Designing a minibinder against 3-hydroxybutyryl-CoA dehydratase

This site on 3-hydroxybutyryl-CoA dehydratase, from a Gammaproteobacteria bacterium, poses a mixed chemical problem. A strand rich in lysine and arginine offers backbone hydrogen bonds, the helices beside it present largely small or nonpolar side chains, and a nearby loop carries a negative charge. A 63-residue minibinder has to accommodate all three. Every structure and binding change described here is computed from modelled interfaces, and none is measured.

Target sequence: MDAQRYYEDVEVGQPLVERVVTPTRRLAVQFAGASGDFYEIHYDKDFAIQAGFPDVIVHGAQKAAFITQMLTSWMGLDGVLKKVRCSFRGVDFFGVALTCNGKVTAKHIEGNQHCVTREVWMDNARGVRTTLGGGVVVLPSRAGMRVNQPQRAGERR

Starting binder sequence: MVEIEIEMPDPGEDPLAMIRAVLRKLRRQKDKALVRITTPDGTTILEVEAEFDENGKLLIRFL

Predicted structure:
């Protein structure tokens, strides 16, 4: 389990660790059953071809879940997701890797909330950016710790 | 309250499946969500408050 990230650990412009996901047809079946989304474009190839696609396509909802997971896994257990957004720019296909990246775009303090704004995105195997996303997470702050910390007490310069 | 904003390029996508998928990633947080789903041209398809009840069922209140 990764160590908890703190607000002070984050810098604007900081890239996030790249992640690769490969949606599977088995995942599509599991997702359809769990979500109730049985639209034929996701599992009926003849239907998808008639709709103008070369094959069945990944659920948009599954991609939104991937984007959200990128934010929540990054923020850690003590983080709070304040906002998530997703914008779909193209379709993706099962068995094809999606390369997920992101970066920190802003930091701000709102009341006692130490907020970090992130962009995230997913690129397909041809380098096409099919999904855009982002959000605002609240991170814990080391400055909120009130226990005796010798370095903070002794740093009068 | 978490804000969820989704632009859906295809009106055939199931908005409830979208909401459920995102909220499942937030179950530890146990927040209500304010959800807005729009077409690419900015027309609002759905604007709701959403949350899971204690049994894991999705509760939706239209705004």

The binder starts with its first strand paired to the target's K82 to F88 stretch, through backbone hydrogen bonds from E3, E5 and E7. Its first helix lays M18, A21, V22, K25 and L26 against the target's helices. Each candidate adds several binder mutations to the best design so far, so explanations involving any single mutation are inferences.

Candidate 1. With E3F, E5H, D10A and R28L, predicted affinity is much lower. The model cannot place this binder reliably, leaving no new contacts to read. Previously, E3 and E5 both lay against the target's K83, and E5 formed a salt bridge with it. Removing acids opposite a basic strand is a plausible cause. The starting design stays.

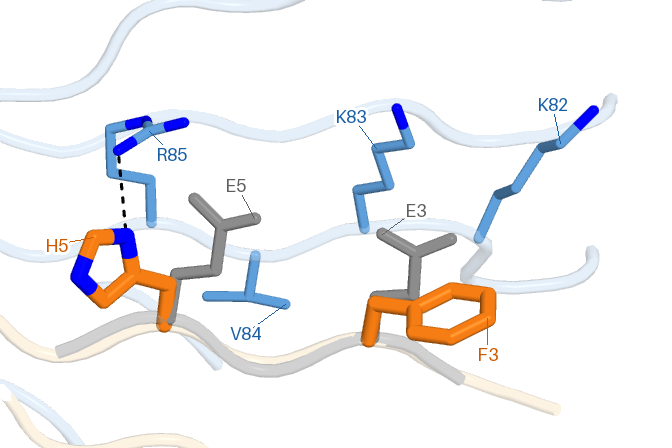
Binder mutations E5H and E3F beside target K82, K83, V84 and R85, with old side chains gray, new ones orange and target residues blue. In every panel, a dashed line is a polar contact in that particular model; the text follows the consensus of the predictions, so the two can differ.

Candidate 2. I4V, E5Q and A17V leave predicted affinity about the same. The binder's V4 still meets target V84, and V17 adds target F31 to its contact with D37. Q5 gives up the salt bridge to target K83 but preserves the backbone pairing. That bridge therefore seems dispensable here, though the added nonpolar contact could mask a cost. The mutations are not kept.

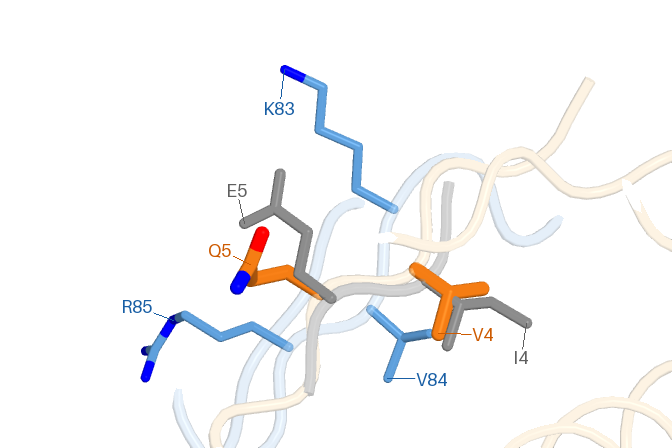
E5Q and I4V on the binder, near target K83, V84 and R85.

Candidate 3. The combination of M1E, E3K and L26E is expected to be a far weaker binder. Position 1 only grazes target K82 either way. K3 keeps the strand hydrogen bonds but sets a positive charge beside the target's K82 and K83. E26 loses target T68 and puts a carboxylate against L81, where leucine offered a nonpolar partner. Either mismatch could contribute, and the starting design remains the best so far.

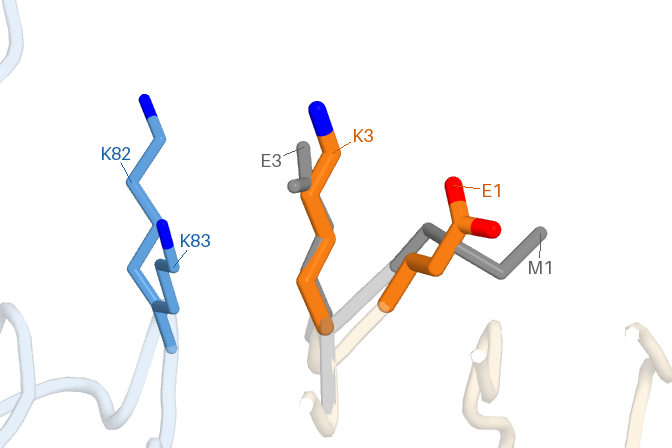
Binder mutations E3K and M1E with the target's K82 and K83.

Candidate 4. For V2L, A17Q and Q29K, the predicted effect is strongly negative. The binder's L2 extends to target K83, and Q17 gains a hydrogen bond to the backbone of target S35. However, K29 has no lasting contact, whereas glutamine rested on target V80 and L81 and hydrogen-bonded to the L81 backbone. The binder's L26 also leaves target T68 and L81. A loosened helix end probably outweighs the gains, and the set is dropped.

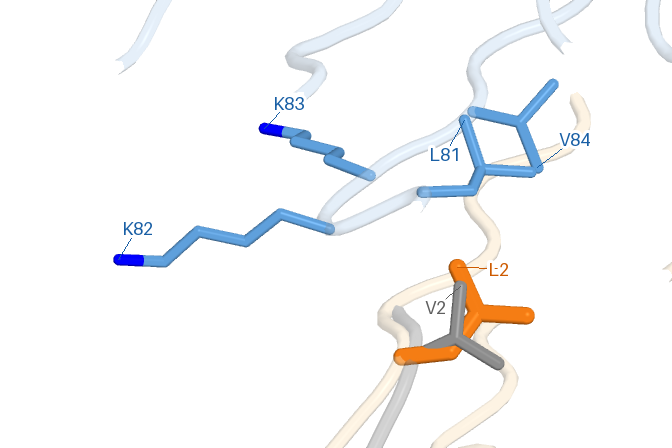
The binder's V2L among target L81, K82, K83 and V84.

Candidate 5. Predicted affinity falls sharply with V22F, L26F and R28V. Both phenylalanines touch less of the target than the residues they replace: F22 keeps A64 but loses T68, and F26 keeps T68 but loses L81. V28 no longer reaches target L77. The rings may be too bulky to let the helix settle, which would fit the binder's A21 parting from target A61. Nothing is carried forward.

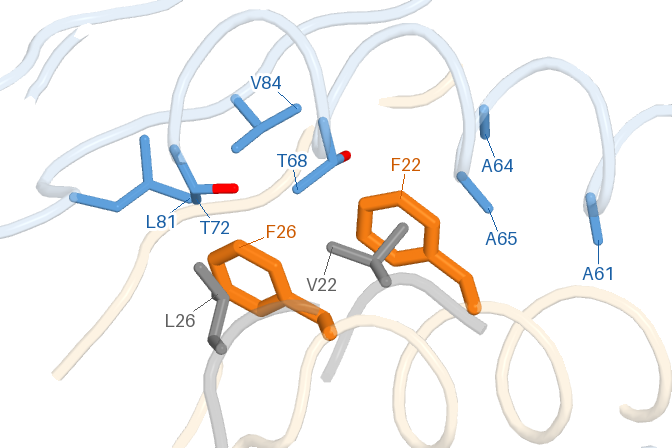
L26F and V22F on the binder, facing target A61, A64, A65, T68, T72, L81 and V84.

Candidate 6. I6F, P9W and Q29R give a much weaker predicted binder. F6 trades target F88 for C86, while W9 spreads from target F88 onto R89 and G90. Like lysine before it, R29 fails to reproduce the glutamine's hold on target V80 and L81. The binder's D14 also comes near target D37, pairing like charges. The tryptophan's wider reach evidently does not offset the rest, and the starting design stands.

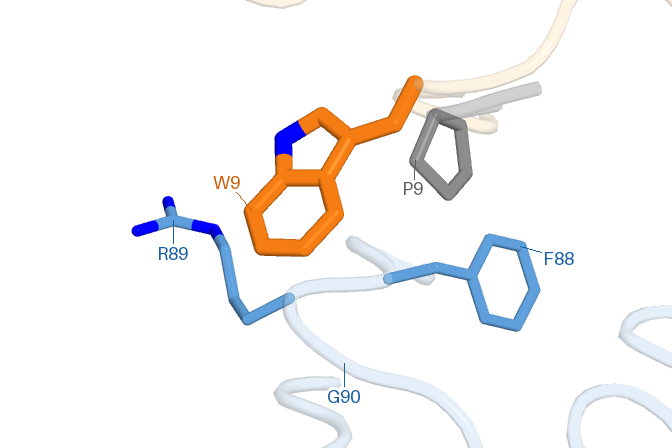
Binder mutation P9W next to target F88, R89 and G90.

Candidate 7. E5I, I6Q, D10K and M18L have a large negative predicted effect. No dependable bound arrangement emerges. In the starting design, the binder's I6 and M18 both contact target F88, and E5 pairs with target K83. Disturbing that nonpolar cluster while making the binder more positive could be responsible, but the causes cannot be separated. The candidate is set aside.

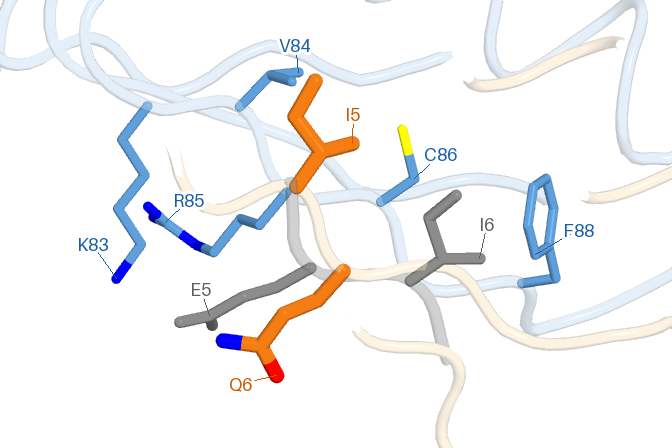
E5I and I6Q, with the variant overlaid on the earlier design's pose, beside target K83, V84, R85, C86 and F88.

Candidate 8. With V2I, D14N and D31Q, predicted affinity is higher. All three new residues only brush the target: I2 at L81 and K82, N14 at G36 and D37, and Q31 at V80 and L81. The binder's I6 even loses its packing against target F88, so the contacts offer little explanation. One possibility is that D14N relieves repulsion from target D37. This becomes the best design so far, and all three mutations carry forward.

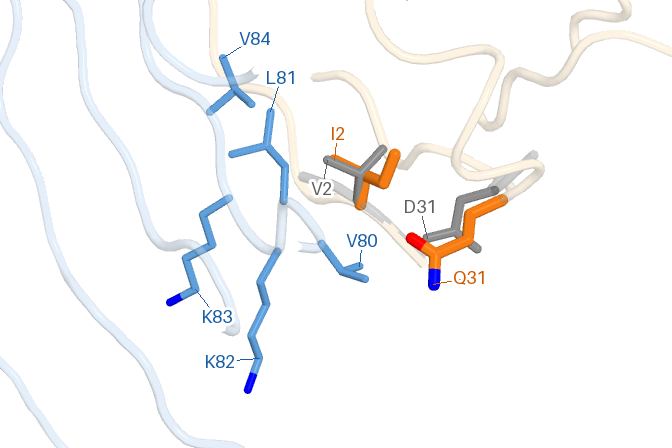
Binder mutations V2I and D31Q near target V80, L81, K82, K83 and V84.

Candidate 9. Adding P9V, E13P, A21L and L26F lowers predicted affinity greatly. V9 loses target F88. In candidate 8, the binder's E13 lies near the like charge of target D37 but hydrogen-bonds to H42 and the backbone of G60 and A61; P13 cannot make those bonds and rests on target Y39. L21 exchanges target A61 for S35. F26 this time keeps target T68 and L81 and adds V84, so the losses elsewhere are the more visible explanation. Candidate 8 is retained.

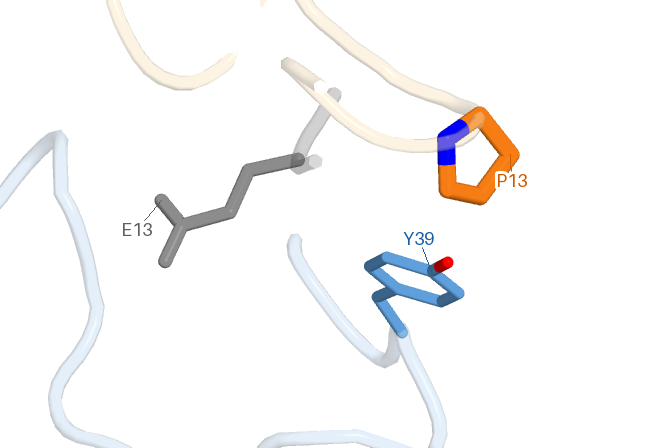
E13P beside target Y39, with the old binder overlaid on the new pose.

Candidate 10. The variant carrying E5Q, A17D and K25R is expected to bind far more weakly. Q5 keeps its backbone pairing, and R25 still lies on target A65, T68 and Q69, though without lysine's hydrogen bond to Q69. Position 17 moves from touching target S35 to placing an acid against target D37. Since E5Q also appears in the neutral candidate 2, suspicion falls on this repulsion and the lost hydrogen bond. None of these mutations is kept.

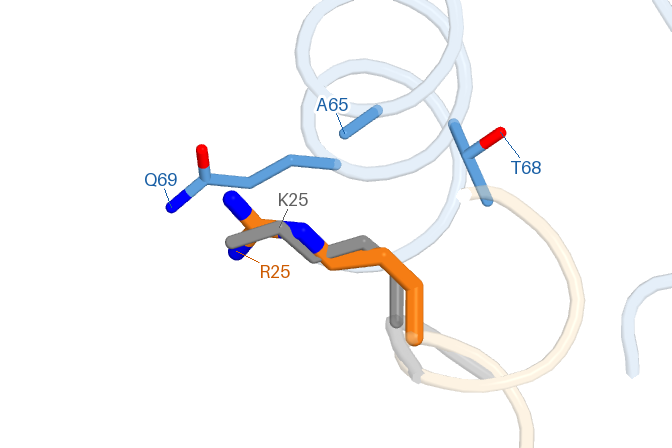
The binder's K25R against target A65, T68 and Q69.

Candidate 11. E5Y, I6M, G12Y and A21W make the predicted affinity much lower. Y5 preserves the strand pairing, M6 only skims target C86, and Y12 reaches target I41 and F53. W21 keeps target F31 and gains A34 and A65, but loses A61, as leucine did. A large side chain here may prop the helix away from the surface that alanine sits against. Candidate 8 remains the best design so far.

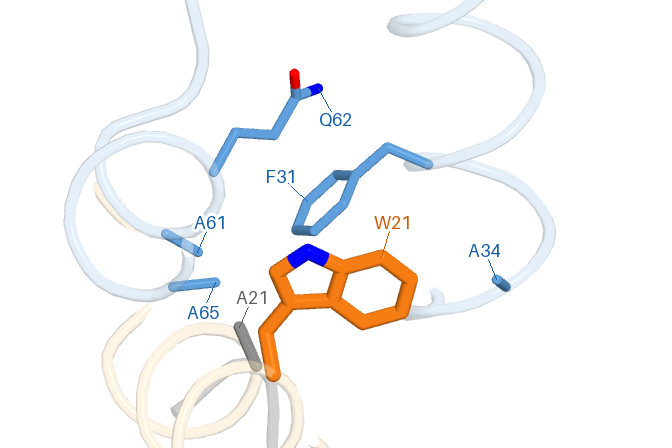
Binder mutation A21W surrounded by target F31, A34, A61, Q62 and A65.

Candidate 12. I4V, G12S, E13Y and K25E yield a design expected to be a stronger binder. V4 and S12 turn glancing contacts with target V84 and Y39, respectively, into closer packing. Y13 gives up the glutamate's hydrogen bonds, but removes a negative charge near target D37 and lies on G60 and F88. E25 keeps lysine's contacts with target A65, T68 and Q69, including the Q69 hydrogen bond, suggesting that this site does not require a positive charge. The gain belongs to the set, and all four mutations enter the new best design so far.

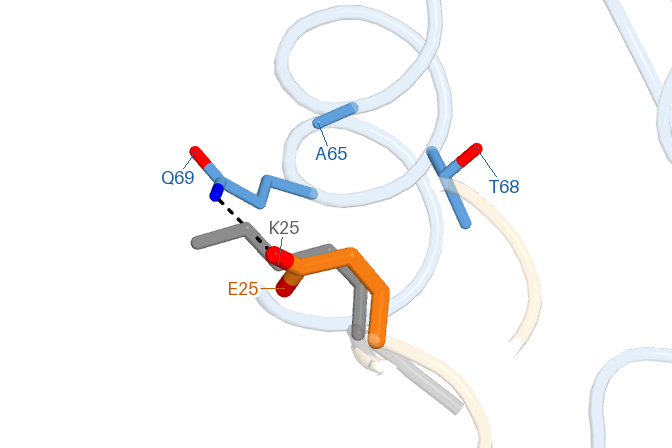
K25E on the binder, with target A65, T68 and Q69.

Candidate 13. The predicted effect of E5W, E7S, P9N and V22K is heavily negative. The model finds no trustworthy placement. In candidate 12, the binder's E5 and E7 form salt bridges with target K83 and R89, P9 rests on target F88, and V22 on target A64. Losing both acids while putting lysine at a nonpolar contact may be too much to absorb. Candidate 12 stays.

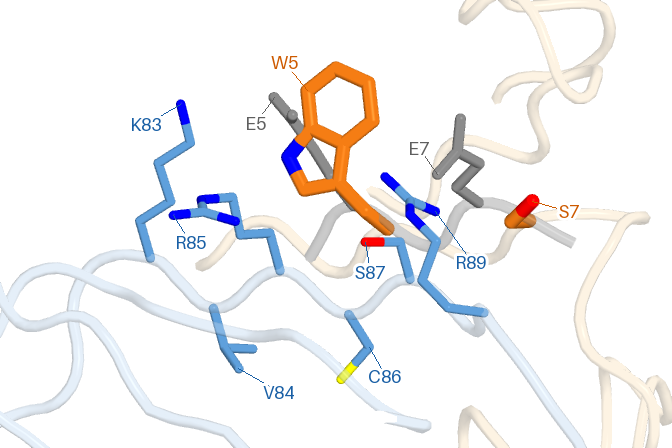
E5W and E7S, with the variant superimposed on the earlier design's pose, near target K83, V84, R85, C86, S87 and R89.

Candidate 14. Predicted affinity drops steeply after E7D, R24D, L26N and R28N. D7 keeps its backbone bond to target C86 but loses the R89 salt bridge, probably because aspartate is shorter. D24 lacks arginine's hydrogen bond to the backbone of target A34, and N26 loses target T68. Position 28 is marginal before and after. Several useful interactions appear to go at once, and the set is discarded.

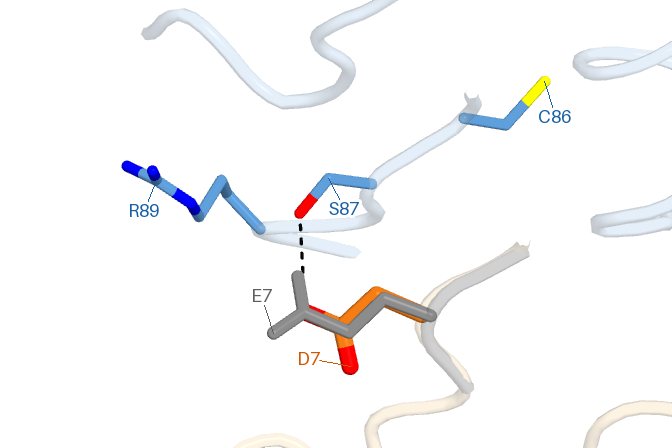
The binder's E7D alongside target C86, S87 and R89.

Candidate 15. With Y13F, M18L, T44E and I45L, the design is expected to be a weaker binder. F13 touches target G60 and F88 just as tyrosine does, and binder positions 44 and 45 have no stable target contact in either form. L18 retains target A61 and F88 but loses G60. Methionine's longer, flexible chain may fit this spot better, although effects on the binder's own fold cannot be excluded. Candidate 12 is kept.

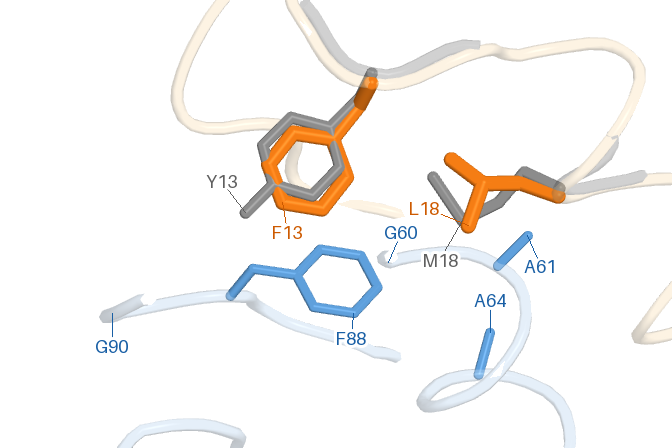
Binder mutations M18L and Y13F among target G60, A61, A64, F88 and G90.

Candidate 16. M1Y, E3D, I6A and A17L lower the predicted affinity. D3 and L17 keep their predecessors' contacts, while Y1 and A6 barely reach the target. Elsewhere, the binder's M18 loses target G60 and F88, even as its M8 moves onto F88 and E7 gains a backbone bond there. Shrinking position 6 may rearrange this cluster unfavorably, but no mutation is tested alone. The set is not adopted.

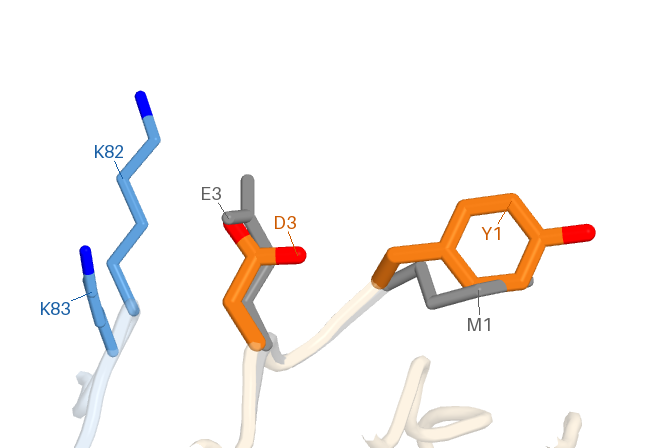
E3D and M1Y on the binder, beside target K82 and K83.

The best design overall is candidate 12, which carries V2I, I4V, G12S, E13Y, D14N, K25E and D31Q. Its predicted affinity is higher than the starting design's, and its interface is modelled with confidence.

Final binder sequence: MIEVEIEMPDPSYNPLAMIRAVLRELRRQKQKALVRITTPDGTTILEVEAEFDENGKLLIRFL

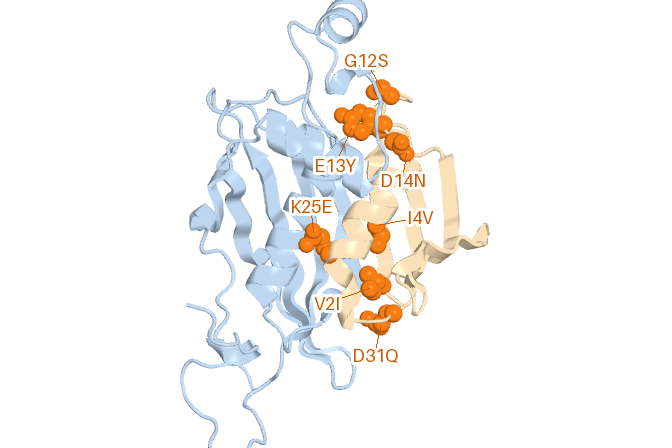
The whole final complex, with the target pale blue, the binder pale orange and side chains that differ from the start shown as orange spheres.

For this target, the predictions favor a binder strand that pairs with the backbone of target K82, V84 and C86. Glutamates at binder positions 3, 5 and 7 suit that basic edge, with E5 reaching target K83 and E7 reaching R89, although glutamine at 5 is tolerated in one combination. Valine at 4 is enough to cover target V84. Around target G60 and F88, the favored binder residues are proline at 9, tyrosine at 13 and methionine at 18.

Along the binder helix, the predictions favor a small residue at 21 against target F31 and A61, and aliphatic residues at 22 and 26 against target A64, T68 and L81. Hydrogen bonds complete this face: binder R24 to the target A34 backbone, E25 or K25 to target Q69, and Q29 to the target L81 backbone. They disfavor acids near target D37 at binder positions 13, 14 and 17, bulk at 21 and 22, polar or aromatic replacements at 26, and basic residues at 3 or 29. Because mutations are always tested in groups, each of these preferences remains an inference.